The target is a cupin domain-containing protein from Psychrobacter.

Target sequence: MSSDETQHVVIDTYKDANWQQQGNRNICPLFSDGVEHVSLQRIDAGELLFTETIHGGAEILVVAGELIEGKQVYQQDSWIRLPIDINVQIKAGVEGATIYLKTGHLNHVIGLDIQEA

Starting nanobody, numbered sequentially along the chain: QVQLQESGGGLVQPGGSLRLSCAASGTTISDNAMGWYRQAPGKERELVASIFSGNIILYAESVEGRFTISRDNVKNTLYLQMNSLKPEDTAMYYCRDFPDNSWGQGTQVTVSS

Predicted complex (target, then binder):
Amino acid sequence: MSSDETQHVVIDTYKDANWQQQGNRNICPLFSDGVEHVSLQRIDAGELLFTETIHGGAEILVVAGELIEGKQVYQQDSWIRLPIDINVQIKAGVEGATIYLKTGHLNHVIGLDIQEA
Amino acid sequence: QVQLQESGGGLVQPGGSLRLSCAASGTTISDNAMGWYRQAPGKERELVASIFSGNIILYAESVEGRFTISRDNVKNTLYLQMNSLKPEDTAMYYCRDFPDNSWGQGTQVTVSS
Repeated sequence: MSSDETQHVVIDTYKDANWQQQGNRNICPLFSDGVEHVSLQRIDAGELLFTETIHGGAEILVVAGELIEGKQVYQQDSWIRLPIDINVQIKAGVEGATIYLKTGHLNHVIGLDIQEA
Repeated sequence: QVQLQESGGGLVQPGGSLRLSCAASGTTISDNAMGWYRQAPGKERELVASIFSGNIILYAESVEGRFTISRDNVKNTLYLQMNSLKPEDTAMYYCRDFPDNSWGQGTQVTVSS
């Protein structure tokens, strides 16, 4: 049973999305329930995707551009899943990246409600 | 073990409609991130529609308002309703299950006079 079964979001990822500047990043929020956060993000060339520990996991689809983690390149259409409580050094490639990003969702699965302080 | 099987492609005139189906086995698609991709001859594969958990749906600009992605959790099947088809929509269409990085074999859509 879904708590948000009636919610339906239709977004054009290229033009008319509600892009907002948040710090040094453009973000299009799609969903949040306070624990799980879903957004589209534009990440400038060479910028780190995460600057803090990922507490509730992450799921990433590379919509445009690429992400780089060390020698690993995640080209457009790459799907990346990250576990809870991990630090990674993933950055946008030389032309930046546009991604679908979901964070925090694994807090619902492990049976513990991990809240931000 | 995840298997995806597309069907519903064919030859259609401009302005026509088709509904693509992607039957899944080895996974339950009800809350999976899934998408439809297409690849025209000589072009890069592109994502045209995707559905994520919480029924968040994204479309490429080129298909906005003409294509509708949906899923039937009872039949474990993903759909793409394609209306107002144009010759530019001619491509092999693939369904993808993102968590398992599984792809179907593709179904050909040809829009031609």

All structures and effects described here are computed predictions that no experiment has verified.

The first round tried F52→K in the binder's CDR2, where the phenylalanine rested against target L61, W79 and Y100. The variant was predicted to lose much of its affinity. It could not be placed on the target with confidence, probably because a charged lysine is a poor substitute for a ring in such hydrophobic surroundings.

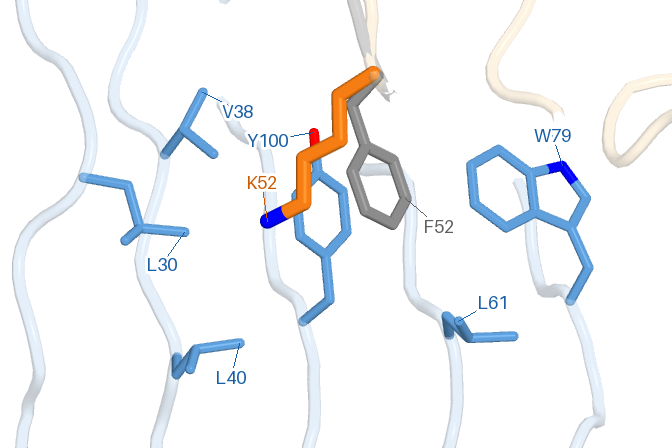
F52→K laid onto the earlier pose near target L61, W79 and Y100, with the old side chain gray, the new one orange and target residues blue. Each close-up shows one of several predicted models, with close polar atoms joined by dashes; the text counts only contacts that most of the models share.

Next came P99→N in CDR3, where the proline only grazed target W79. Seemingly, the variant's predicted affinity matched that of the starting design, which remained the current lead. The asparagine brushed W79 and R81, suggesting that this position lay at the margin of the interface.

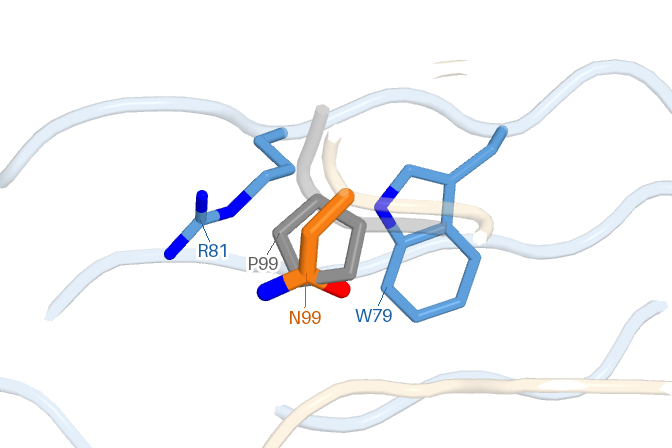
P99→N beside target W79 and R81.

The swap S53→L replaced a CDR2 serine that hydrogen-bonded to target K102. It left the binder's modelled hold far looser. The leucine found no stable contact, the binder moved, and its I57 lost a backbone hydrogen bond to target V9. The target's lysine likely needs a polar partner here.

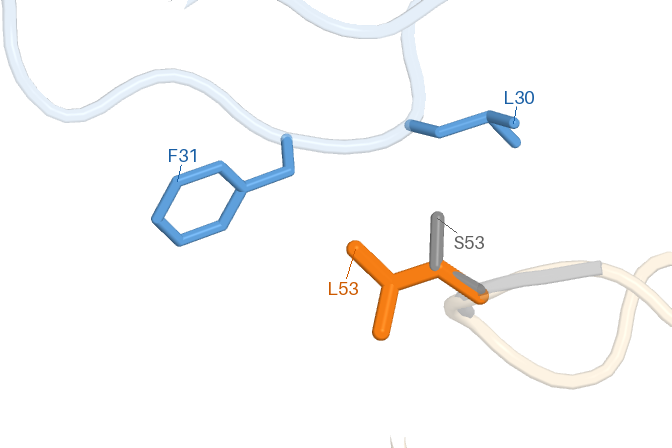
S53→L near target L30 and F31, with the old binder laid onto the new pose.

I56→R changed a CDR2 isoleucine nestled against target L30 and V38. Predicted binding deteriorated sharply, and no reliable pose emerged. As at position 52, the likely cause was a charge pushed into a nonpolar patch.

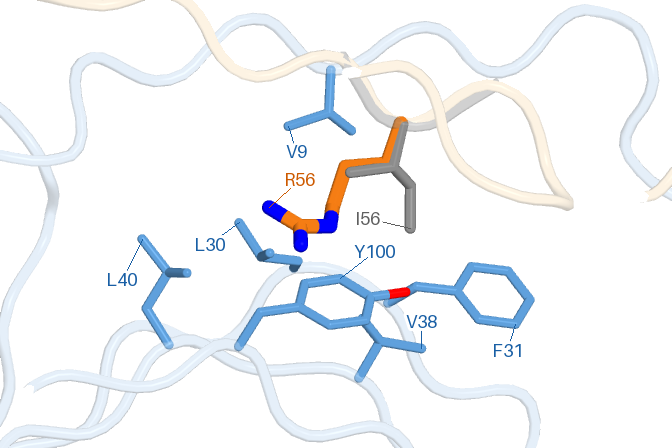
I56→R laid onto the earlier pose near target L30, F31 and V38.

G54→Y put a large side chain on a CDR2 glycine that had only skimmed target Q7. For this variant, the computed affinity improved, and it became the current lead. The tyrosine lay against target F31, E36 and V38 and hydrogen-bonded to E36. Its ring apparently covered unused surface while also supplying the glutamate with a polar partner.

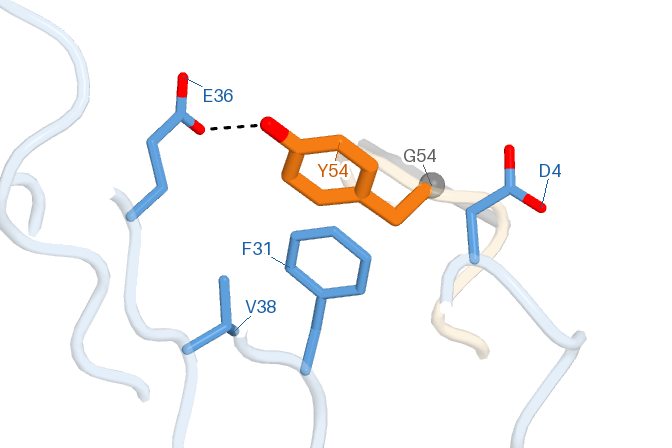
G54→Y with target F31, E36 and V38.

On this new background, L58→H altered a CDR2 leucine in contact with target I11 and L40. For predicted binding, the swap was strongly detrimental. The histidine made only glancing contact with I11 and V63, which suggests that a polar ring could not stand in for an aliphatic chain.

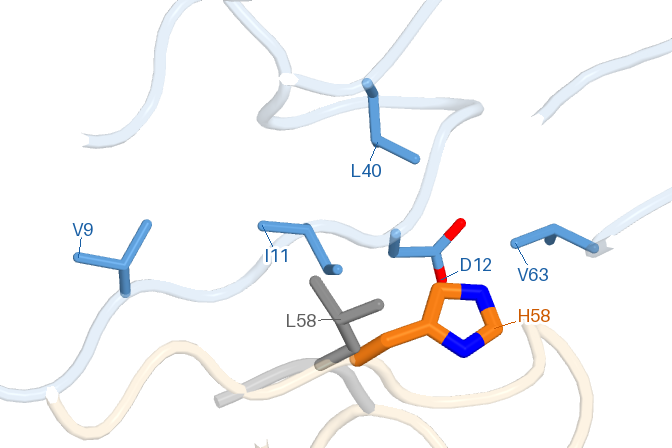
L58→H among target I11, L40 and V63.

The next round paired A33→P in CDR1 with I57→K in CDR2. The alanine had leaned on target W79, and the isoleucine on H8. The variant was expected to keep about the affinity of the current lead, and was not adopted. The proline still met W79, while the lysine lay against V10. Position 57 had been hydrogen-bonding through its backbone in the starting design, which may explain why its side chain could change.

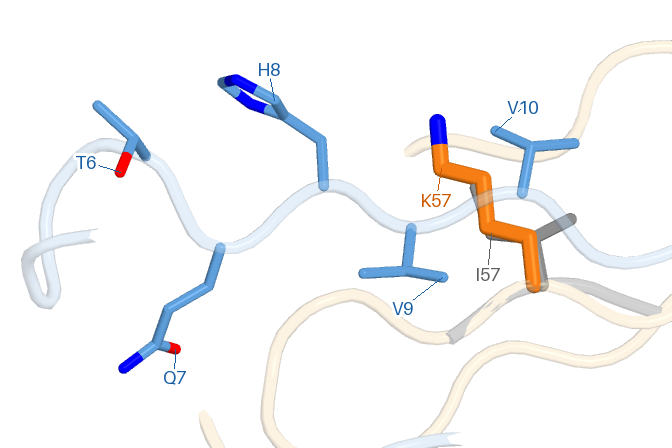
I57→K beside target H8, V9 and V10.

L58→I and Y59→L were then tried together in CDR2. The leucine had contacted target I11 and L40, while the tyrosine lightly touched the stretch from H8 to D12. Modelled affinity appeared unchanged, so the current lead stayed. I58 retained L40, and L59 had no lasting contact. Unlike histidine, isoleucine preserved the aliphatic character of position 58, which was probably what mattered.

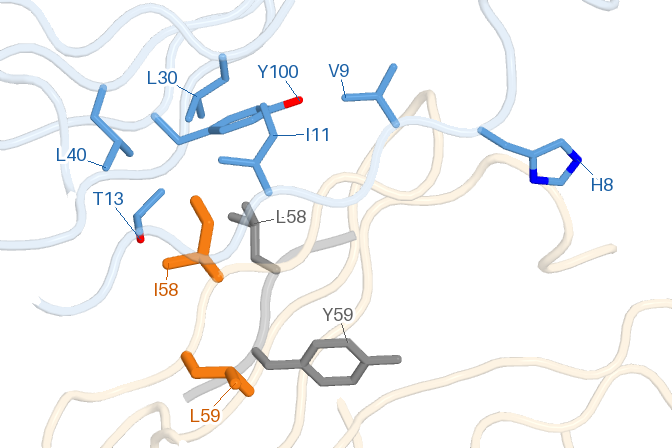
L58→I and Y59→L near target H8, I11 and L40.

S30→K changed a CDR1 serine with no regular partner on the target. It left the predicted hold as it was. The lysine found no partner either, and the swap was dropped.

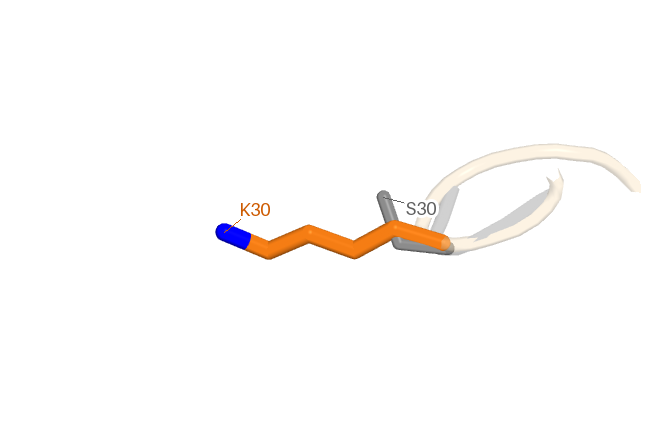
S30→K, with no target residue close enough to draw.

Another round combined N55→I in CDR2 with F98→Y in CDR3. The asparagine had no consistent contact, whereas the phenylalanine sat against target L61 and W79. Computed binding deteriorated relative to the current lead. I55 reached target H8 and F31 and formed a backbone hydrogen bond with V9, and Y98 kept the old contacts. However, binder S53 lost its hydrogen bond to K102, and Y54 lost both its contact with F31 and its hydrogen bond to E36. Those losses may have outweighed the gains, though neither swap could be blamed alone.

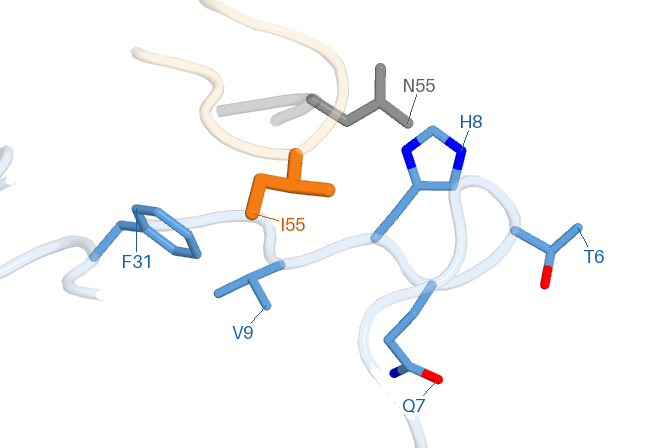
N55→I near target H8, V9 and F31.

N32→L in CDR1 was tested with S53→D in CDR2. The asparagine had no steady partner, and the serine hydrogen-bonded to target K102. For this variant, the predicted affinity improved, and both swaps joined Y54 in the current lead. D53 formed a salt bridge with K102, while L32 remained without a stable contact. Binder L58 also gained target Y14, and binder E64 gained T13. The charge pair is a plausible explanation, consistent with the earlier loss with leucine at 53, but the two swaps were never separated.

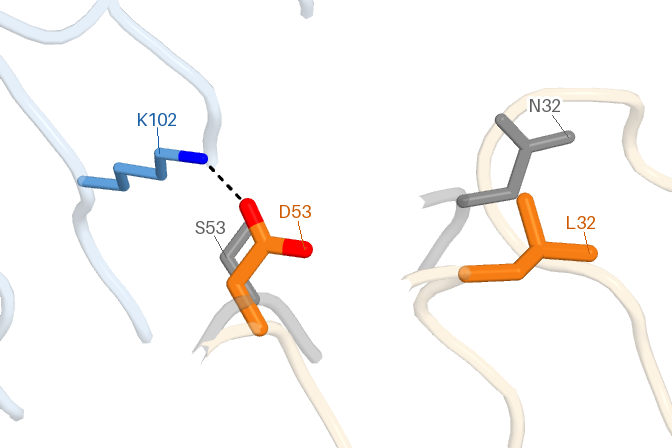
S53→D and N32→L, with target K102.

D100→S removed a charge from the binder's CDR3, at a position that did not steadily engage the target. For modelled binding, it was neutral and was not kept. The serine was just as uninvolved.

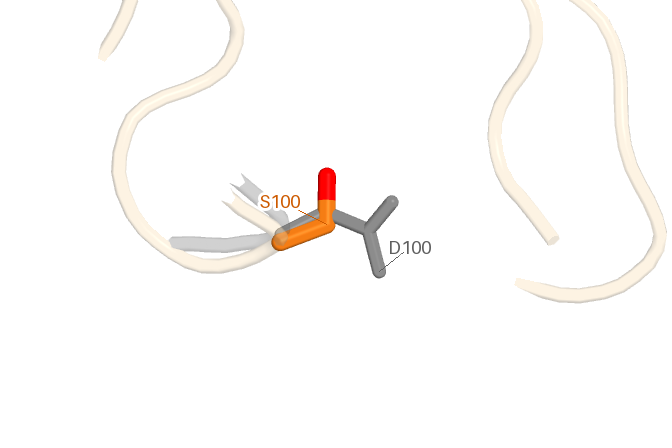
D100→S, with no target residue within drawing range.

F52→I and F98→L exchanged two binder rings for aliphatic chains. F52 had contacted target L61 and Y100, and F98 had contacted L61 and W79. The variant was predicted to lose affinity. Both replacements kept those partners, but the binder settled differently: its I56 lost target V38 and its L58 lost Y14 and L40, despite new contacts from L32 and L47. The larger rings may have helped seat the binder, although their separate contributions were unresolved.

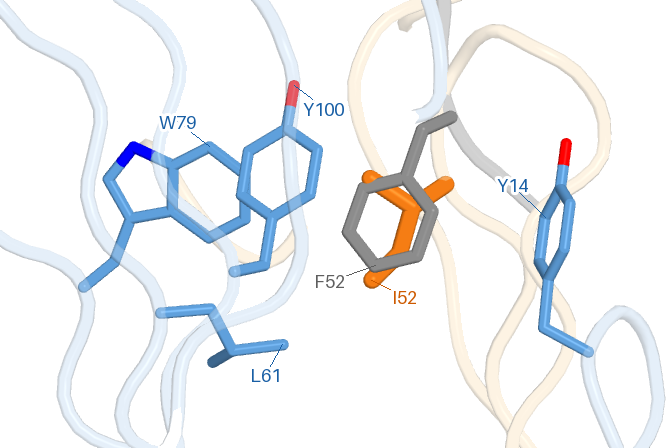
F52→I with target L61, W79 and Y100.

S30→E returned to the unengaged CDR1 serine, this time with a negative charge. Seemingly, computed affinity was the same as for the current lead, which was retained. The glutamate made no lasting contact, so position 30 appeared indifferent to either charge.

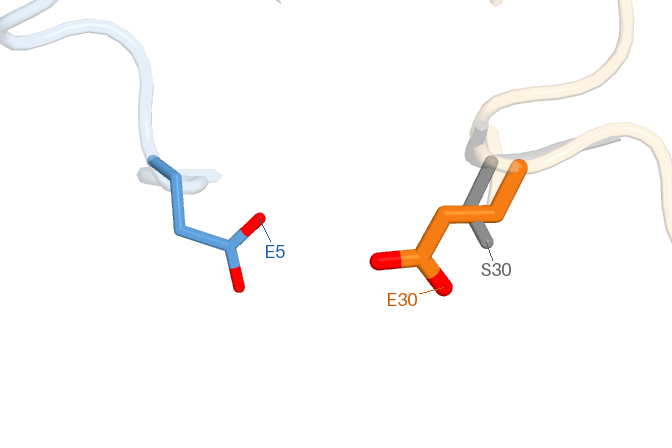
S30→E near target E5.

I57→N changed the CDR2 residue whose backbone now hydrogen-bonded to target V10 and D12. It left the modelled hold about as it was, and was not carried forward. The asparagine only brushed V10 and I11, and binder F52, L58 and E61 each lost a contact. The contacts did not explain why these losses cost so little.

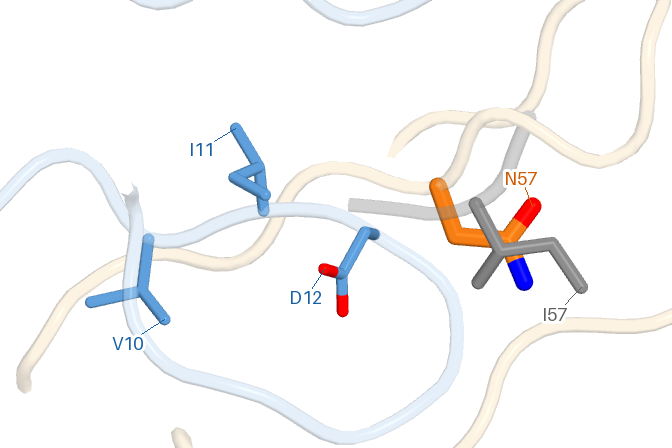
I57→N alongside target V10, I11 and D12.

A33→F in CDR1 came with Y54→R in CDR2. The alanine had touched target W79, while the tyrosine lay against F31 and E36 and hydrogen-bonded to the latter. Predicted binding deteriorated versus the current lead. F33 still met W79, and R54 kept F31 and formed a salt bridge with E36, but the binder shifted and lost contact with target T13 and Y14. Either added bulk at 33 or the missing ring at 54 could have been responsible.

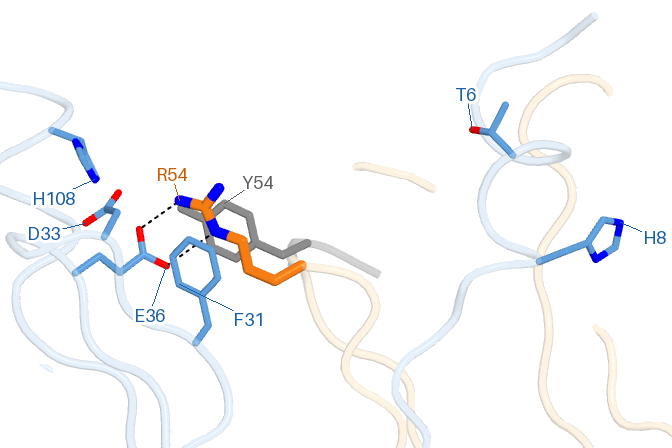
Y54→R near target F31, D33 and E36.

D31→H replaced a CDR1 aspartate that had no stable contact with the target. For this variant, the expected affinity held steady, and the current lead was unchanged. The binder's placement moved, but the histidine also remained unengaged.

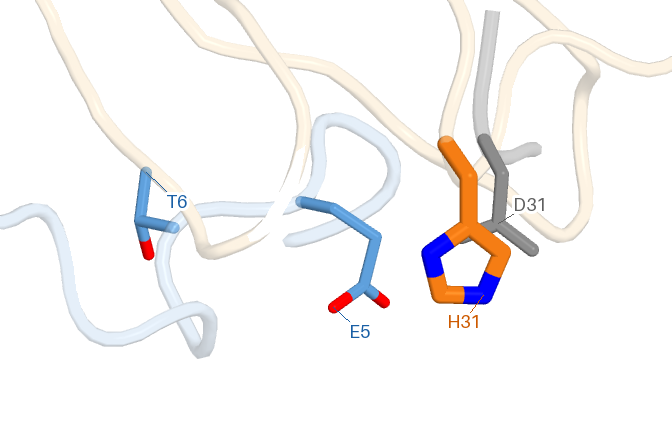
D31→H near target E5 and T6.

The best design overall thus carried N32→L, S53→D and G54→Y. It was predicted to bind better than the starting nanobody, with moderate confidence in the modelled interface.

Final sequence: QVQLQESGGGLVQPGGSLRLSCAASGTTISDLAMGWYRQAPGKERELVASIFDYNIILYAESVEGRFTISRDNVKNTLYLQMNSLKPEDTAMYYCRDFPDNSWGQGTQVTVSS

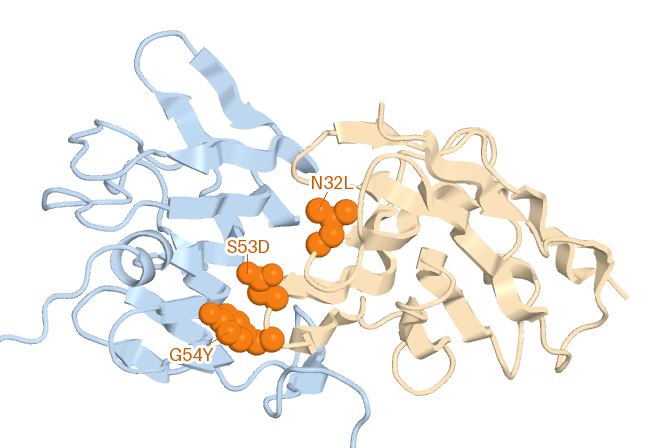
The final complex, with the target pale blue, the binder pale orange and the side chains that differ from the start as orange spheres.

For this target, the predictions favor an interface carried mainly by CDR2, with a hydrophobic center. They favor aromatic rings at binder positions 52 and 98, against target L61, W79 and Y100, and aliphatic chains at 56 and 58, against L30, V38 and L40. Around that center, they favor tyrosine at 54 for target F31 and E36, and a polar partner for K102 at 53, with aspartate in the best design. The backbone of binder residues 57 and 59 paired with target V10 and D12, and the side chains there were replaceable. Binder Y37 and R96 with target D77, and binder E61 with target K15, added polar contacts whose importance went untested.

The predictions argue against positive charge at binder positions 52 or 56, histidine at 58 and leucine at 53. Swaps at binder positions 30, 31, 99 and 100 offered little, and a new contact or salt bridge did not ensure better predicted binding when established contacts were lost along with it.